# Shaping a nanobody against Kurthia thioredoxin

An asparagine on a helix of Kurthia thioredoxin sits at the heart of this binding site, a polar side chain with greasy neighbors. Our binder is a nanobody, a single antibody domain with three variable loops, CDR1 to CDR3. Every complex here is a model, and every binding outcome is a prediction drawn from it rather than a measurement.

Target sequence: MSILHITNPQQINEQVATNKMVVLNFWATWCGPCRMFAEVLEQLDDNNDDIQVLKVNVDEHPEISEKFDVMGIPHTRVILNNSMYEPLVGHIPLEQLEPMLRSEIDGQ

Starting nanobody: QVQLVESGGGSVQAGGSLRLSCAASGQTDSDSLMGWFRQAPGKEREGVAALNTNSGKTYYADSVKGRFTVSLDNAKNTVYLQMNSLKPEDTALYYCAAAELNFNLTLRPGEYDYWGQGTQVTVSA

Structure prediction before any mutation:
């Protein structure tokens, strides 16, 4: 899968409807931890055909960021089975993130 | 932009039925979250029912579960609220609402982006 850059809410709806899990990440170019976390997200997307990663640039799309009550970045929301999980804030290593997400998918 | 118009409100005696309609126009997506809300005088607006227009999934407030049914007519872009076994405590101004994000099936008013003008339902004892 390719990571998708979101410019409107309808794109999020489309991906939630067609993917088992969506990982929605809010980022900005000035955010150092966001650059580190982007590498984690690319590997997550490469390793898992049932996880779609979506990214929202908070400077370009503040209206989308407001809908998700984004207060700091990186800010990540996981959506599985039309249920949105509590935010994950900050950089999370792949070896912690991926097993956590796989556990949620496999428990469905 | 989505425009929502409610109709079907009125007065009915307790135990009766009413069907509310919410006609949607403008930019309407099949992937909408539609909700019904109500507000009685002196009370906060509360969620009644929600419907994902694409998946057909529904969610109801406990107070109306088993009595109210939300449904969709895709051909008319119209969402209905069938209200049976009405009680005086169901008396309120009923609003239709729509949300751009459709996956979090919710009765929280703050999650909805567009609102109708409301239609009055009055249930007499």
């Amino acid at each position: 899968m390719s990571i998708l850059h979101i410019t409107n809410p309808q794109q999020i709806n489309e991906q939630v409807a067609t993917n088992k899990m969506v990982v929605l990440n809010f980022w900005a170019t000035w955010c150092g931890p966001c650059r580190m976390f982007a590498e984690v997200l690319e590997q997550l997307d490469d390793n898992n055909d049932d996880i779609q990663v979506l990214k929202v640039n908070v400077d370009e799309h503040p209206e989308i960021s407001e809908k998700f009550d984004v207060m700091g970045i990186p800010h990540t929301r996981v959506i599985l089975n039309n249920s949105m999980y509590e935010p994950l804030v900050g950089h999370i290593p792949l070896e912690q993130l991926e097993p956590m997400l796989r556990s949620e998918i496999d428990g469905q | 932009q989505v425009q929502l118009v409610e109709s079907g409100g009125g007065s009915v005696q307790a135990g009766g039925s009413l069907r509310l309609s919410c006609a949607a126009s403008g930019q309407t997506d099949s992937d909408s979250l539609m909700g019904w809300f109500r507000q009685a005088p002196g009370k906060e607006r509360e969620g009644v029912a929600a419907l994902n227009t694409n998946s057909g999934k529904t969610y109801y407030a406990d107070s109306v579960k088993g009595r109210f049914t939300v449904s969709l007519d895709n051909a008319k872009n119209t969402v209905y609220l069938q209200m049976n076994s009405l009680k005086p405590e169901d008396t309120a101004l009923y609003y239709c609402a729509a949300a751009e994000l459709n996956f979090n099936l919710t009765l929280r008013p703050g999650e909805y982006d567009y609102w109708g003008q409301g239609t009055q339902v009055t249930v007499s004892a």

Residues are numbered sequentially along each chain, not by an antibody scheme. The asparagine is target N13. It shares a helical stretch with P9, Q10, I12, V16 and A17. Nearby are K67 and F68 on another helix, I79 on a strand, and a loop from N81 to M84. The starting nanobody meets this surface through CDR3.

Mutations are always in the nanobody, and each step is made from, and compared with, the best design so far.

## Step 1: T53V and E100D

T53 in CDR2 has no steady contact with the target. E100 in CDR3 makes a backbone hydrogen bond to target N13 and a salt bridge with K67. With both mutated, predicted binding is about the same, so the starting design stays.

V53 is also out of contact, and D100 keeps both interactions, although binder F103 loses touch with target F68. The shorter acid can apparently still reach the lysine.

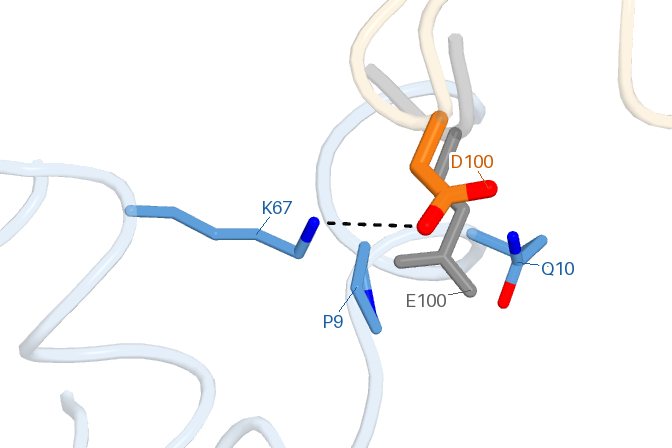
E100D near target P9, Q10 and K67, with the old side chain gray, the new one orange and target residues blue. Throughout, dashed lines are the polar contacts of just the one model drawn; the text counts only contacts that most of the models share.

## Step 2: F103H

F103 in CDR3 lies against target I12, V16, F68, I79, N82 and M84. Histidine here is expected to reduce affinity sharply, and is dropped.

The variant finds no reliable binding position. Histidine keeps a flat ring, but a smaller, more polar one, probably a poor match for this largely hydrophobic patch.

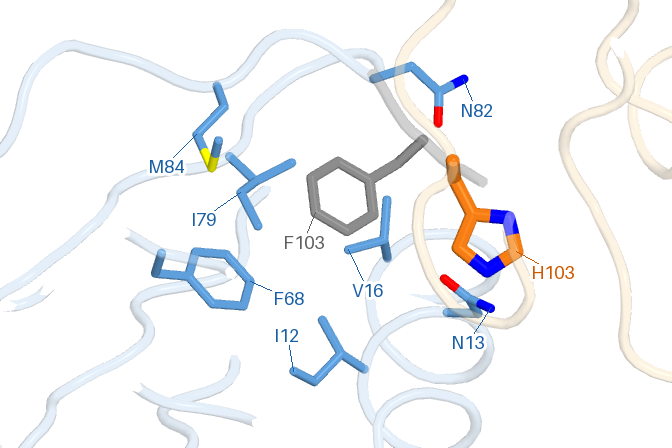
F103H overlaid on the earlier pose, among target I12, V16, F68, I79 and M84.

## Step 3: D113Y

D113 in CDR3 forms a salt bridge with target K67. With tyrosine in its place, predicted affinity is far lower, and the aspartate stays.

No trustworthy complex emerges. Tyrosine removes the negative charge and adds bulk, and either could disturb this side of the interface.

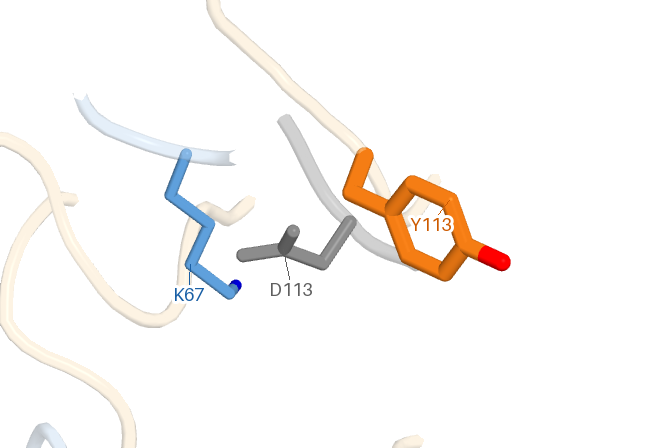
D113Y beside target K67.

## Step 4: D29L and E111K

D29 in CDR1 only grazes target Q10, and E111 in CDR3 has no lasting contact. The pair is expected to enhance affinity, and both mutations enter the best design so far.

Neither new side chain touches the target consistently, but binder D31 now rests against N13. Removing two acids may suit a target that is negatively charged overall. The contacts do not settle this, and neither mutation can take the credit alone.

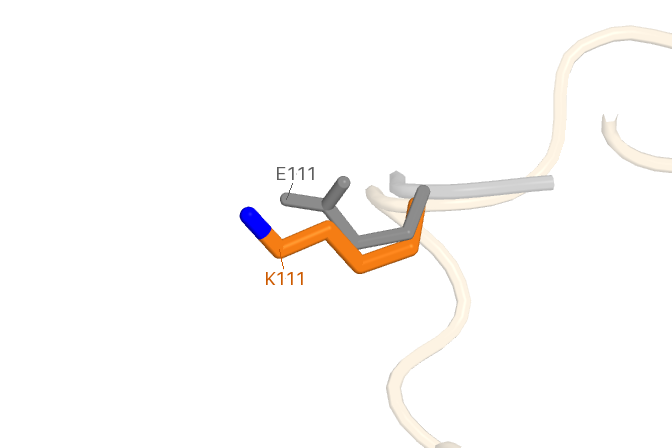
E111K, with no target residue close enough to be drawn.

## Step 5: F103R

In the current design, F103 nestles against target V16, F68, I79, N82 and M84. Predicted binding is much weaker with arginine, so phenylalanine remains.

The model cannot place this variant with confidence. Burying a charge means stripping away its water, and this patch offers no acid to repay that cost.

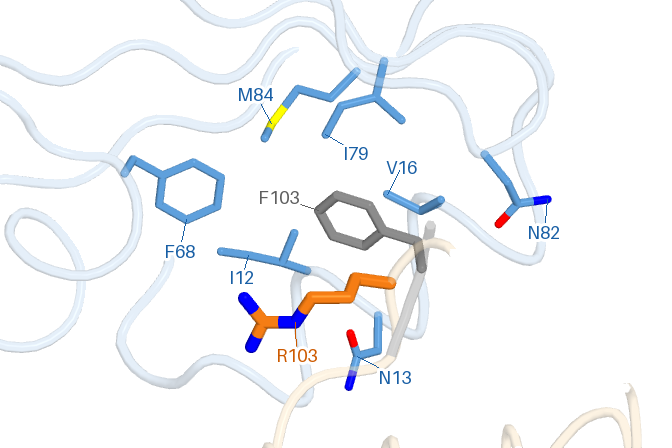
F103R overlaid on the earlier pose, facing target V16, F68, I79, N82 and M84.

## Step 6: E100T

E100 now touches target P9, besides its backbone bond to N13 and salt bridge with K67. Threonine is expected to hurt binding and is not kept.

The backbone bond survives, as main-chain bonds often do, and binder N104 gains contact with target M84. The P9 contact and the salt bridge disappear, suggesting that a short, neutral side chain gives up useful reach and charge.

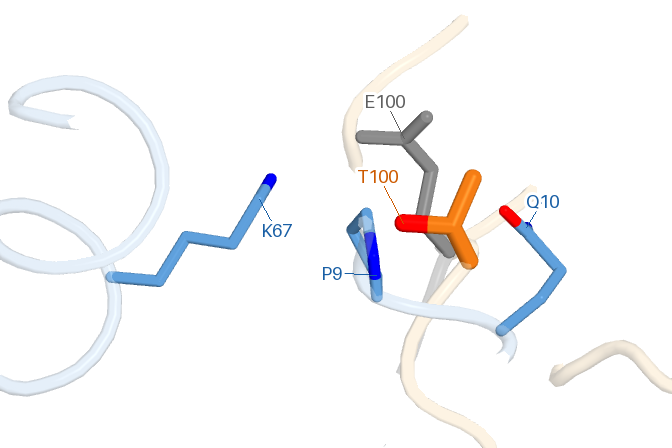
E100T near target P9, Q10 and K67.

## Step 7: F103W

Tryptophan replaces the F103 ring that meets target V16, F68, I79, N82 and M84. Predicted affinity is essentially unchanged, and the design keeps F103.

W103 covers the same residues, adds I12 and N13, and hydrogen-bonds to N13. Binder R108 and K111 form salt bridges with target D69, and K111 bonds to the K67 backbone. Meanwhile binder D31, E100 and L101 lose their packing on N13, P9 and I12, respectively. The patch seems to accept a larger hydrophobic ring, with gains and losses roughly cancelling.

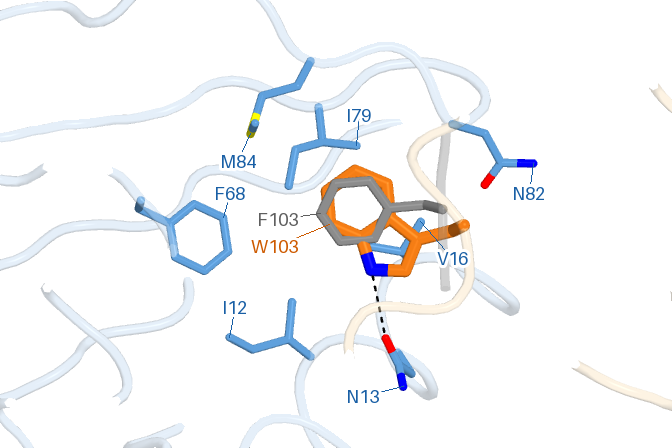
F103W among target I12, N13, V16, F68, I79, N82 and M84.

## Step 8: E100D

This time E100, which contacts target P9, N13 and K67, is shortened without a mutation at T53. Predicted binding is weaker, so glutamate stays.

D100 retains all those interactions, and binder K111 gains a salt bridge with target D69, so the contacts do not explain the decline. In step 1, this mutation had a partner and a different parent, a reminder that outcomes may not transfer between backgrounds.

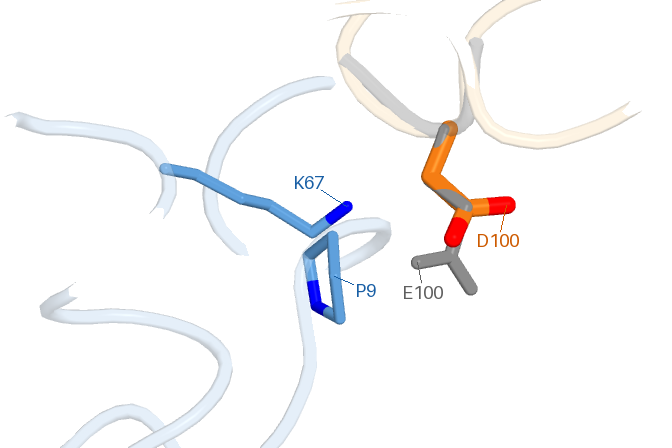
E100D beside target P9 and K67.

## Step 9: D31I

D31 in CDR1 leans on target N13. Isoleucine is expected to enhance affinity greatly, and this variant becomes the best design so far.

The interface rearranges. Binder I31 and L29 both make backbone hydrogen bonds to N13, L29 packs against Q10, and S30 meets P9. E100 gives up its previous interactions with P9, N13 and K67. Since I31 binds through its backbone, the likely benefit is indirect: exchanging a charge for a branched hydrophobic side chain may let CDR1 settle along the helix.

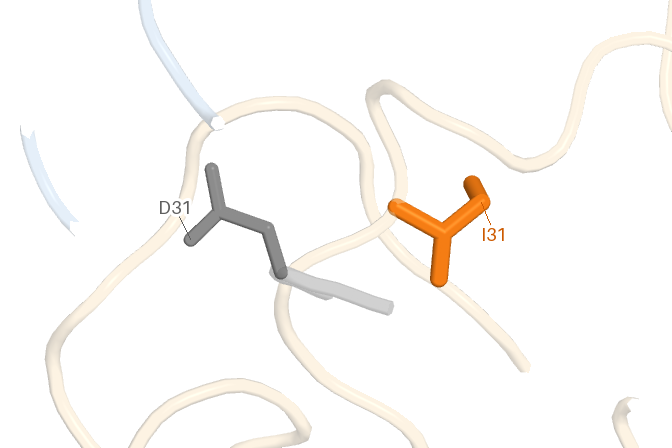
D31I with the old binder overlaid on the new pose, and no target residue close enough to be drawn.

## Step 10: F103T

In the rearranged interface, F103 contacts target V16, I79, N82 and M84. Threonine makes predicted affinity far lower and is set aside.

No dependable pose is found. A small, partly polar side chain probably leaves much of the patch uncovered.

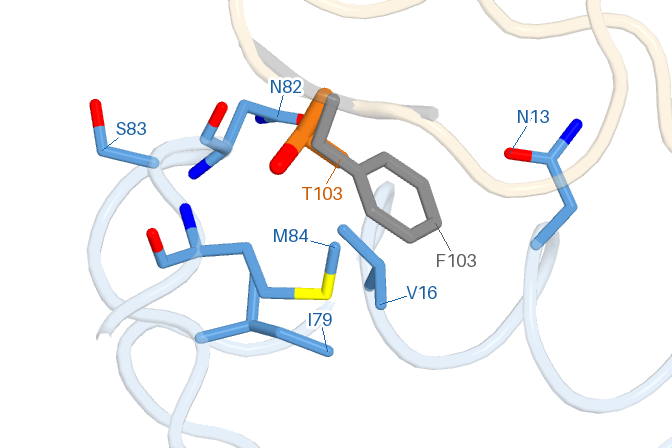
F103T overlaid on the earlier pose, near target V16, I79, N82 and M84.

## Step 11: Q27H and L29V

In CDR1, Q27 just brushes target Q10, while L29 packs against Q10 and bonds through its backbone to N13. Together the mutations are expected to hurt badly, and neither is kept.

The complex becomes uncertain. Valine is shorter than leucine and branches nearer the backbone, which could unsettle the loop, but the histidine may be responsible instead.

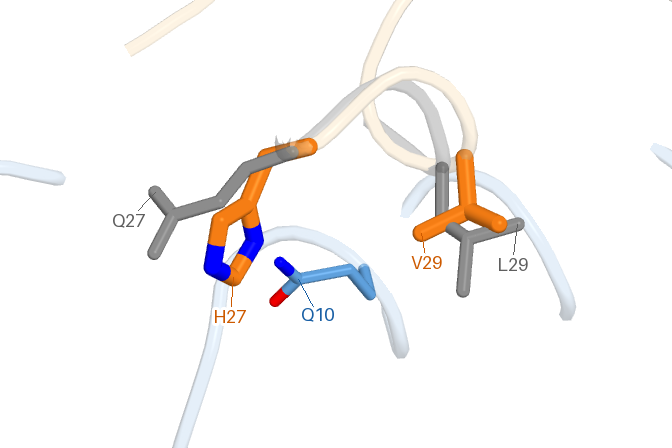
Q27H and L29V overlaid on the earlier pose, near target Q10.

## Step 12: F103V

Valine takes the place of F103 against target V16, I79, N82 and M84. Predicted binding is far weaker, and F103 stays.

Again there is no convincing placement. Valine is entirely nonpolar, so hydrophobicity alone seems insufficient; the patch probably needs a broad surface too.

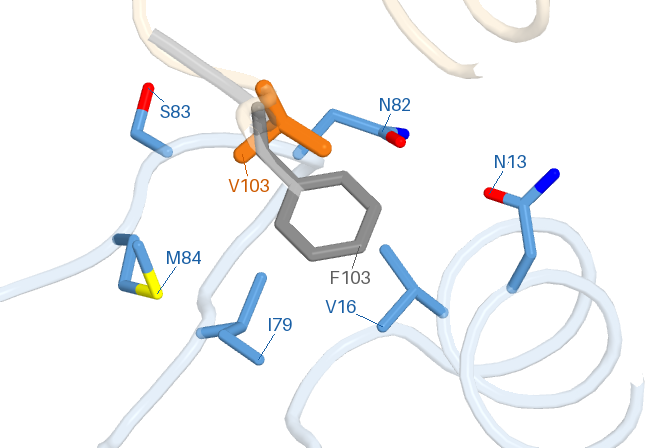
F103V overlaid on the earlier pose, opposite target V16, I79, N82 and M84.

## Step 13: L101Y

L101 in CDR3 sits among target P9, I12, N13, K67 and F68. With tyrosine, predicted affinity is much lower, so leucine is retained.

Y101 touches the same residues and adds a hydrogen bond to the P9 backbone. However, binder S30 loses P9, and binder N54 loses a hydrogen bond to N13. The larger ring may push the neighboring loops off the helix, costing more than its new bond returns.

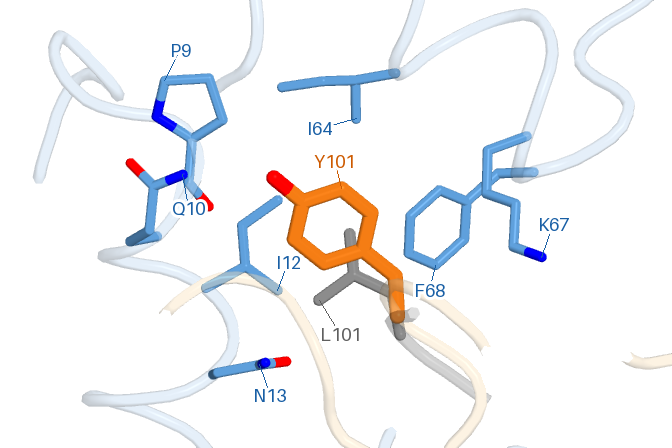
L101Y among target P9, I12, N13, K67 and F68.

## Step 14: S30I

S30 in CDR1 lies against target P9 and Q10. Isoleucine is expected to reduce affinity substantially and is not carried forward.

I30 ends up on V16 instead, and binder I31 loses its backbone bond to N13. The extra bulk probably does not fit where serine sat, forcing CDR1 to shift.

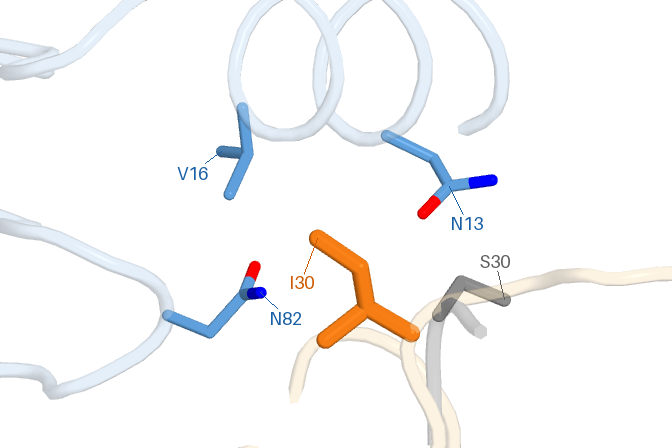
S30I with the old binder overlaid on the new pose, near target N13, V16 and N82.

## Step 15: L101F

Phenylalanine replaces L101 in its niche among target P9, I12, N13, K67 and F68. Predicted binding is much weaker, and L101 stays.

This variant yields no reliable complex. With or without a hydroxyl, an aromatic ring fares poorly here, which points to size or shape as the problem.

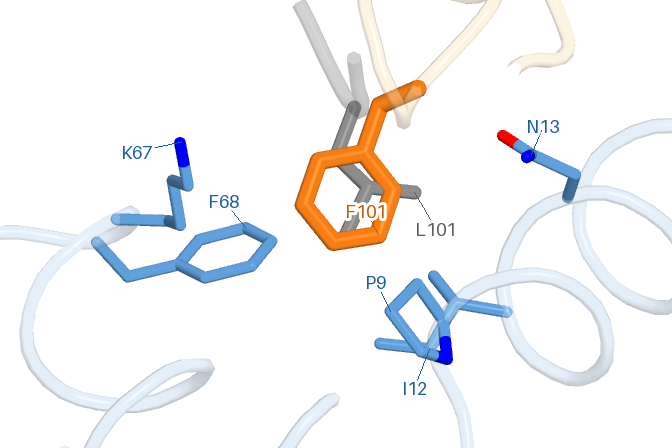
L101F among target P9, I12, N13, K67 and F68.

## Step 16: S32L

S32 in CDR1 makes only glancing contact with target N13. Leucine is expected to hurt considerably, so serine remains.

The model gives no firm placement. A light contact need not mean spare room: leucine may crowd N13 or distort its own loop.

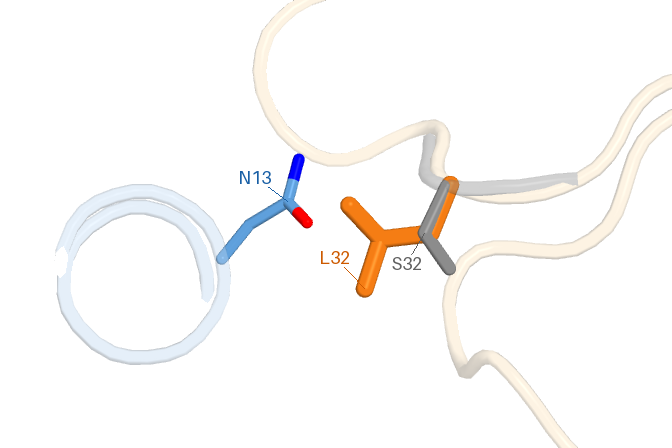
S32L overlaid on the earlier pose, beside target N13.

## Step 17: N54D and F103L

N54 in CDR2 hydrogen-bonds to target N13 and N82 and touches A17, while F103 covers V16, I79, N82 and M84. Predicted affinity is far lower for the double mutant, which is discarded.

Its pose is unresolved. Aspartate lacks asparagine's ability to donate side-chain hydrogen bonds, and leucine lacks phenylalanine's flat face. Either loss could explain the result.

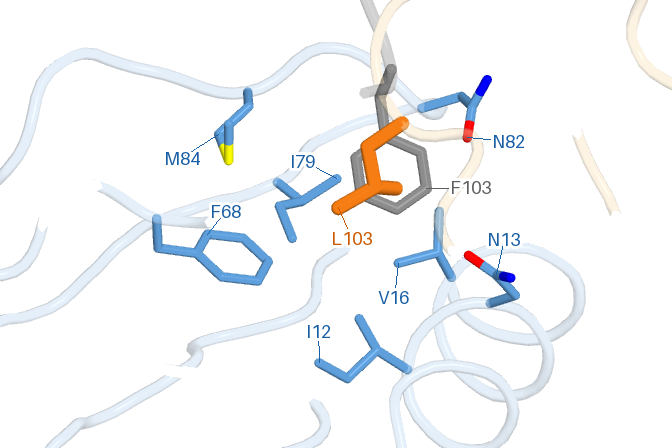
F103L near target V16, I79, N82 and M84.

## Step 18: L29F and L101Y

L29 contacts target Q10 and N13, and L101 lies among P9, I12, N13, K67 and F68. Making both aromatic is expected to reduce affinity steeply, so both leucines stay.

No credible pose results. L101Y alone already carries a large predicted cost, so we learn little about F29, except that it does not compensate.

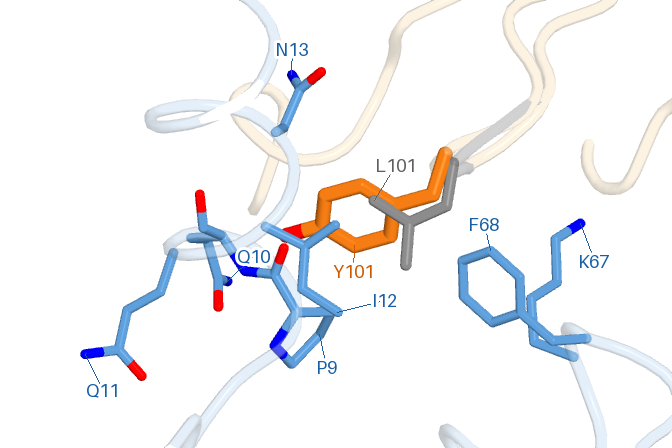
L101Y overlaid on the earlier pose, near target P9, I12, N13, K67 and F68.

## Step 19: R108E

R108 in CDR3 has no persistent contact with the target. With its charge reversed, predicted binding is stronger, and the mutation is kept.

E108 has no persistent contact either, so the interface offers no direct explanation. An effect on loop shape is possible. Adding an acid also cautions against reading step 4 as a general preference for positive charge.

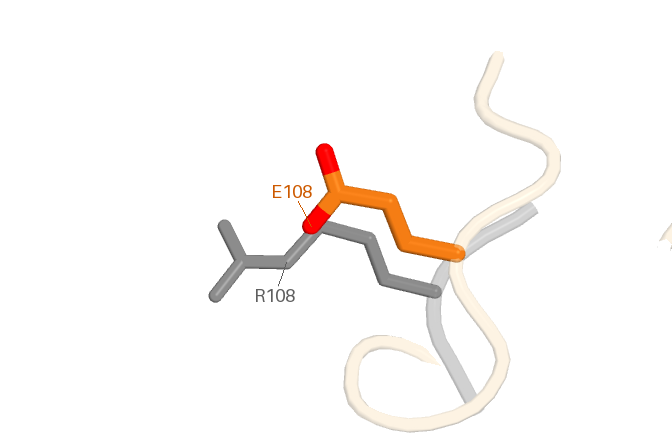
R108E, with no target residue close enough to be drawn.

## The resulting design

The best design overall carries D29L, D31I, R108E and E111K. Its predicted binding is far stronger than that of the starting nanobody, and its interface, which involves all three CDRs, is modeled with confidence.

Final nanobody: QVQLVESGGGSVQAGGSLRLSCAASGQTLSISLMGWFRQAPGKEREGVAALNTNSGKTYYADSVKGRFTVSLDNAKNTVYLQMNSLKPEDTALYYCAAAELNFNLTLEPGKYDYWGQGTQVTVSA

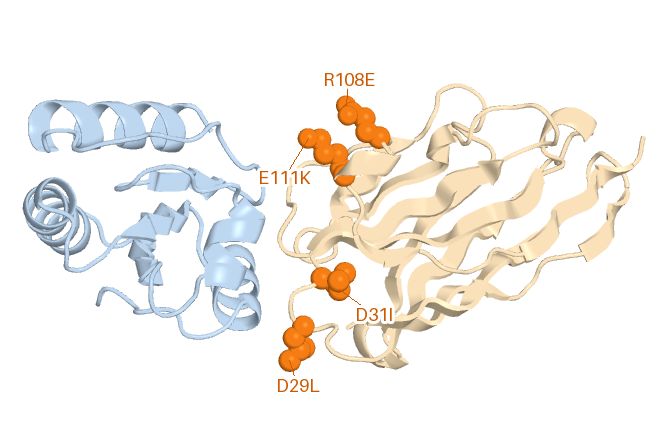
The whole final complex, with the target pale blue, the binder pale orange and side chains that differ from the start as orange spheres.

## What this target wants

The predictions favor surrounding target N13 with hydrogen-bond partners: the backbones of binder L29 and I31, along with N54, which also bonds to N82. They favor isoleucine over aspartate at binder position 31, and small serines at 30 and 32, where added bulk is costly.

The hydrophobic contacts call for distinct shapes. Target V16, I79 and M84 favor a large hydrophobic aromatic at binder position 103, with phenylalanine and tryptophan about equal where compared. Small, polar or charged replacements are best avoided. The niche formed by P9, I12, N13 and F68 favors leucine at 101 over either aromatic tried.

At the edges, the predictions favor keeping D113 paired with target K67, and glutamate at 100, although that preference was tested only before the interface rearranged. Binder N52 and S55 rest on N82 and N104 holds M84, but none was varied. Positions without direct contact, such as 108, can also matter, while an extra contact is a doubtful gain if it displaces those already holding the helix.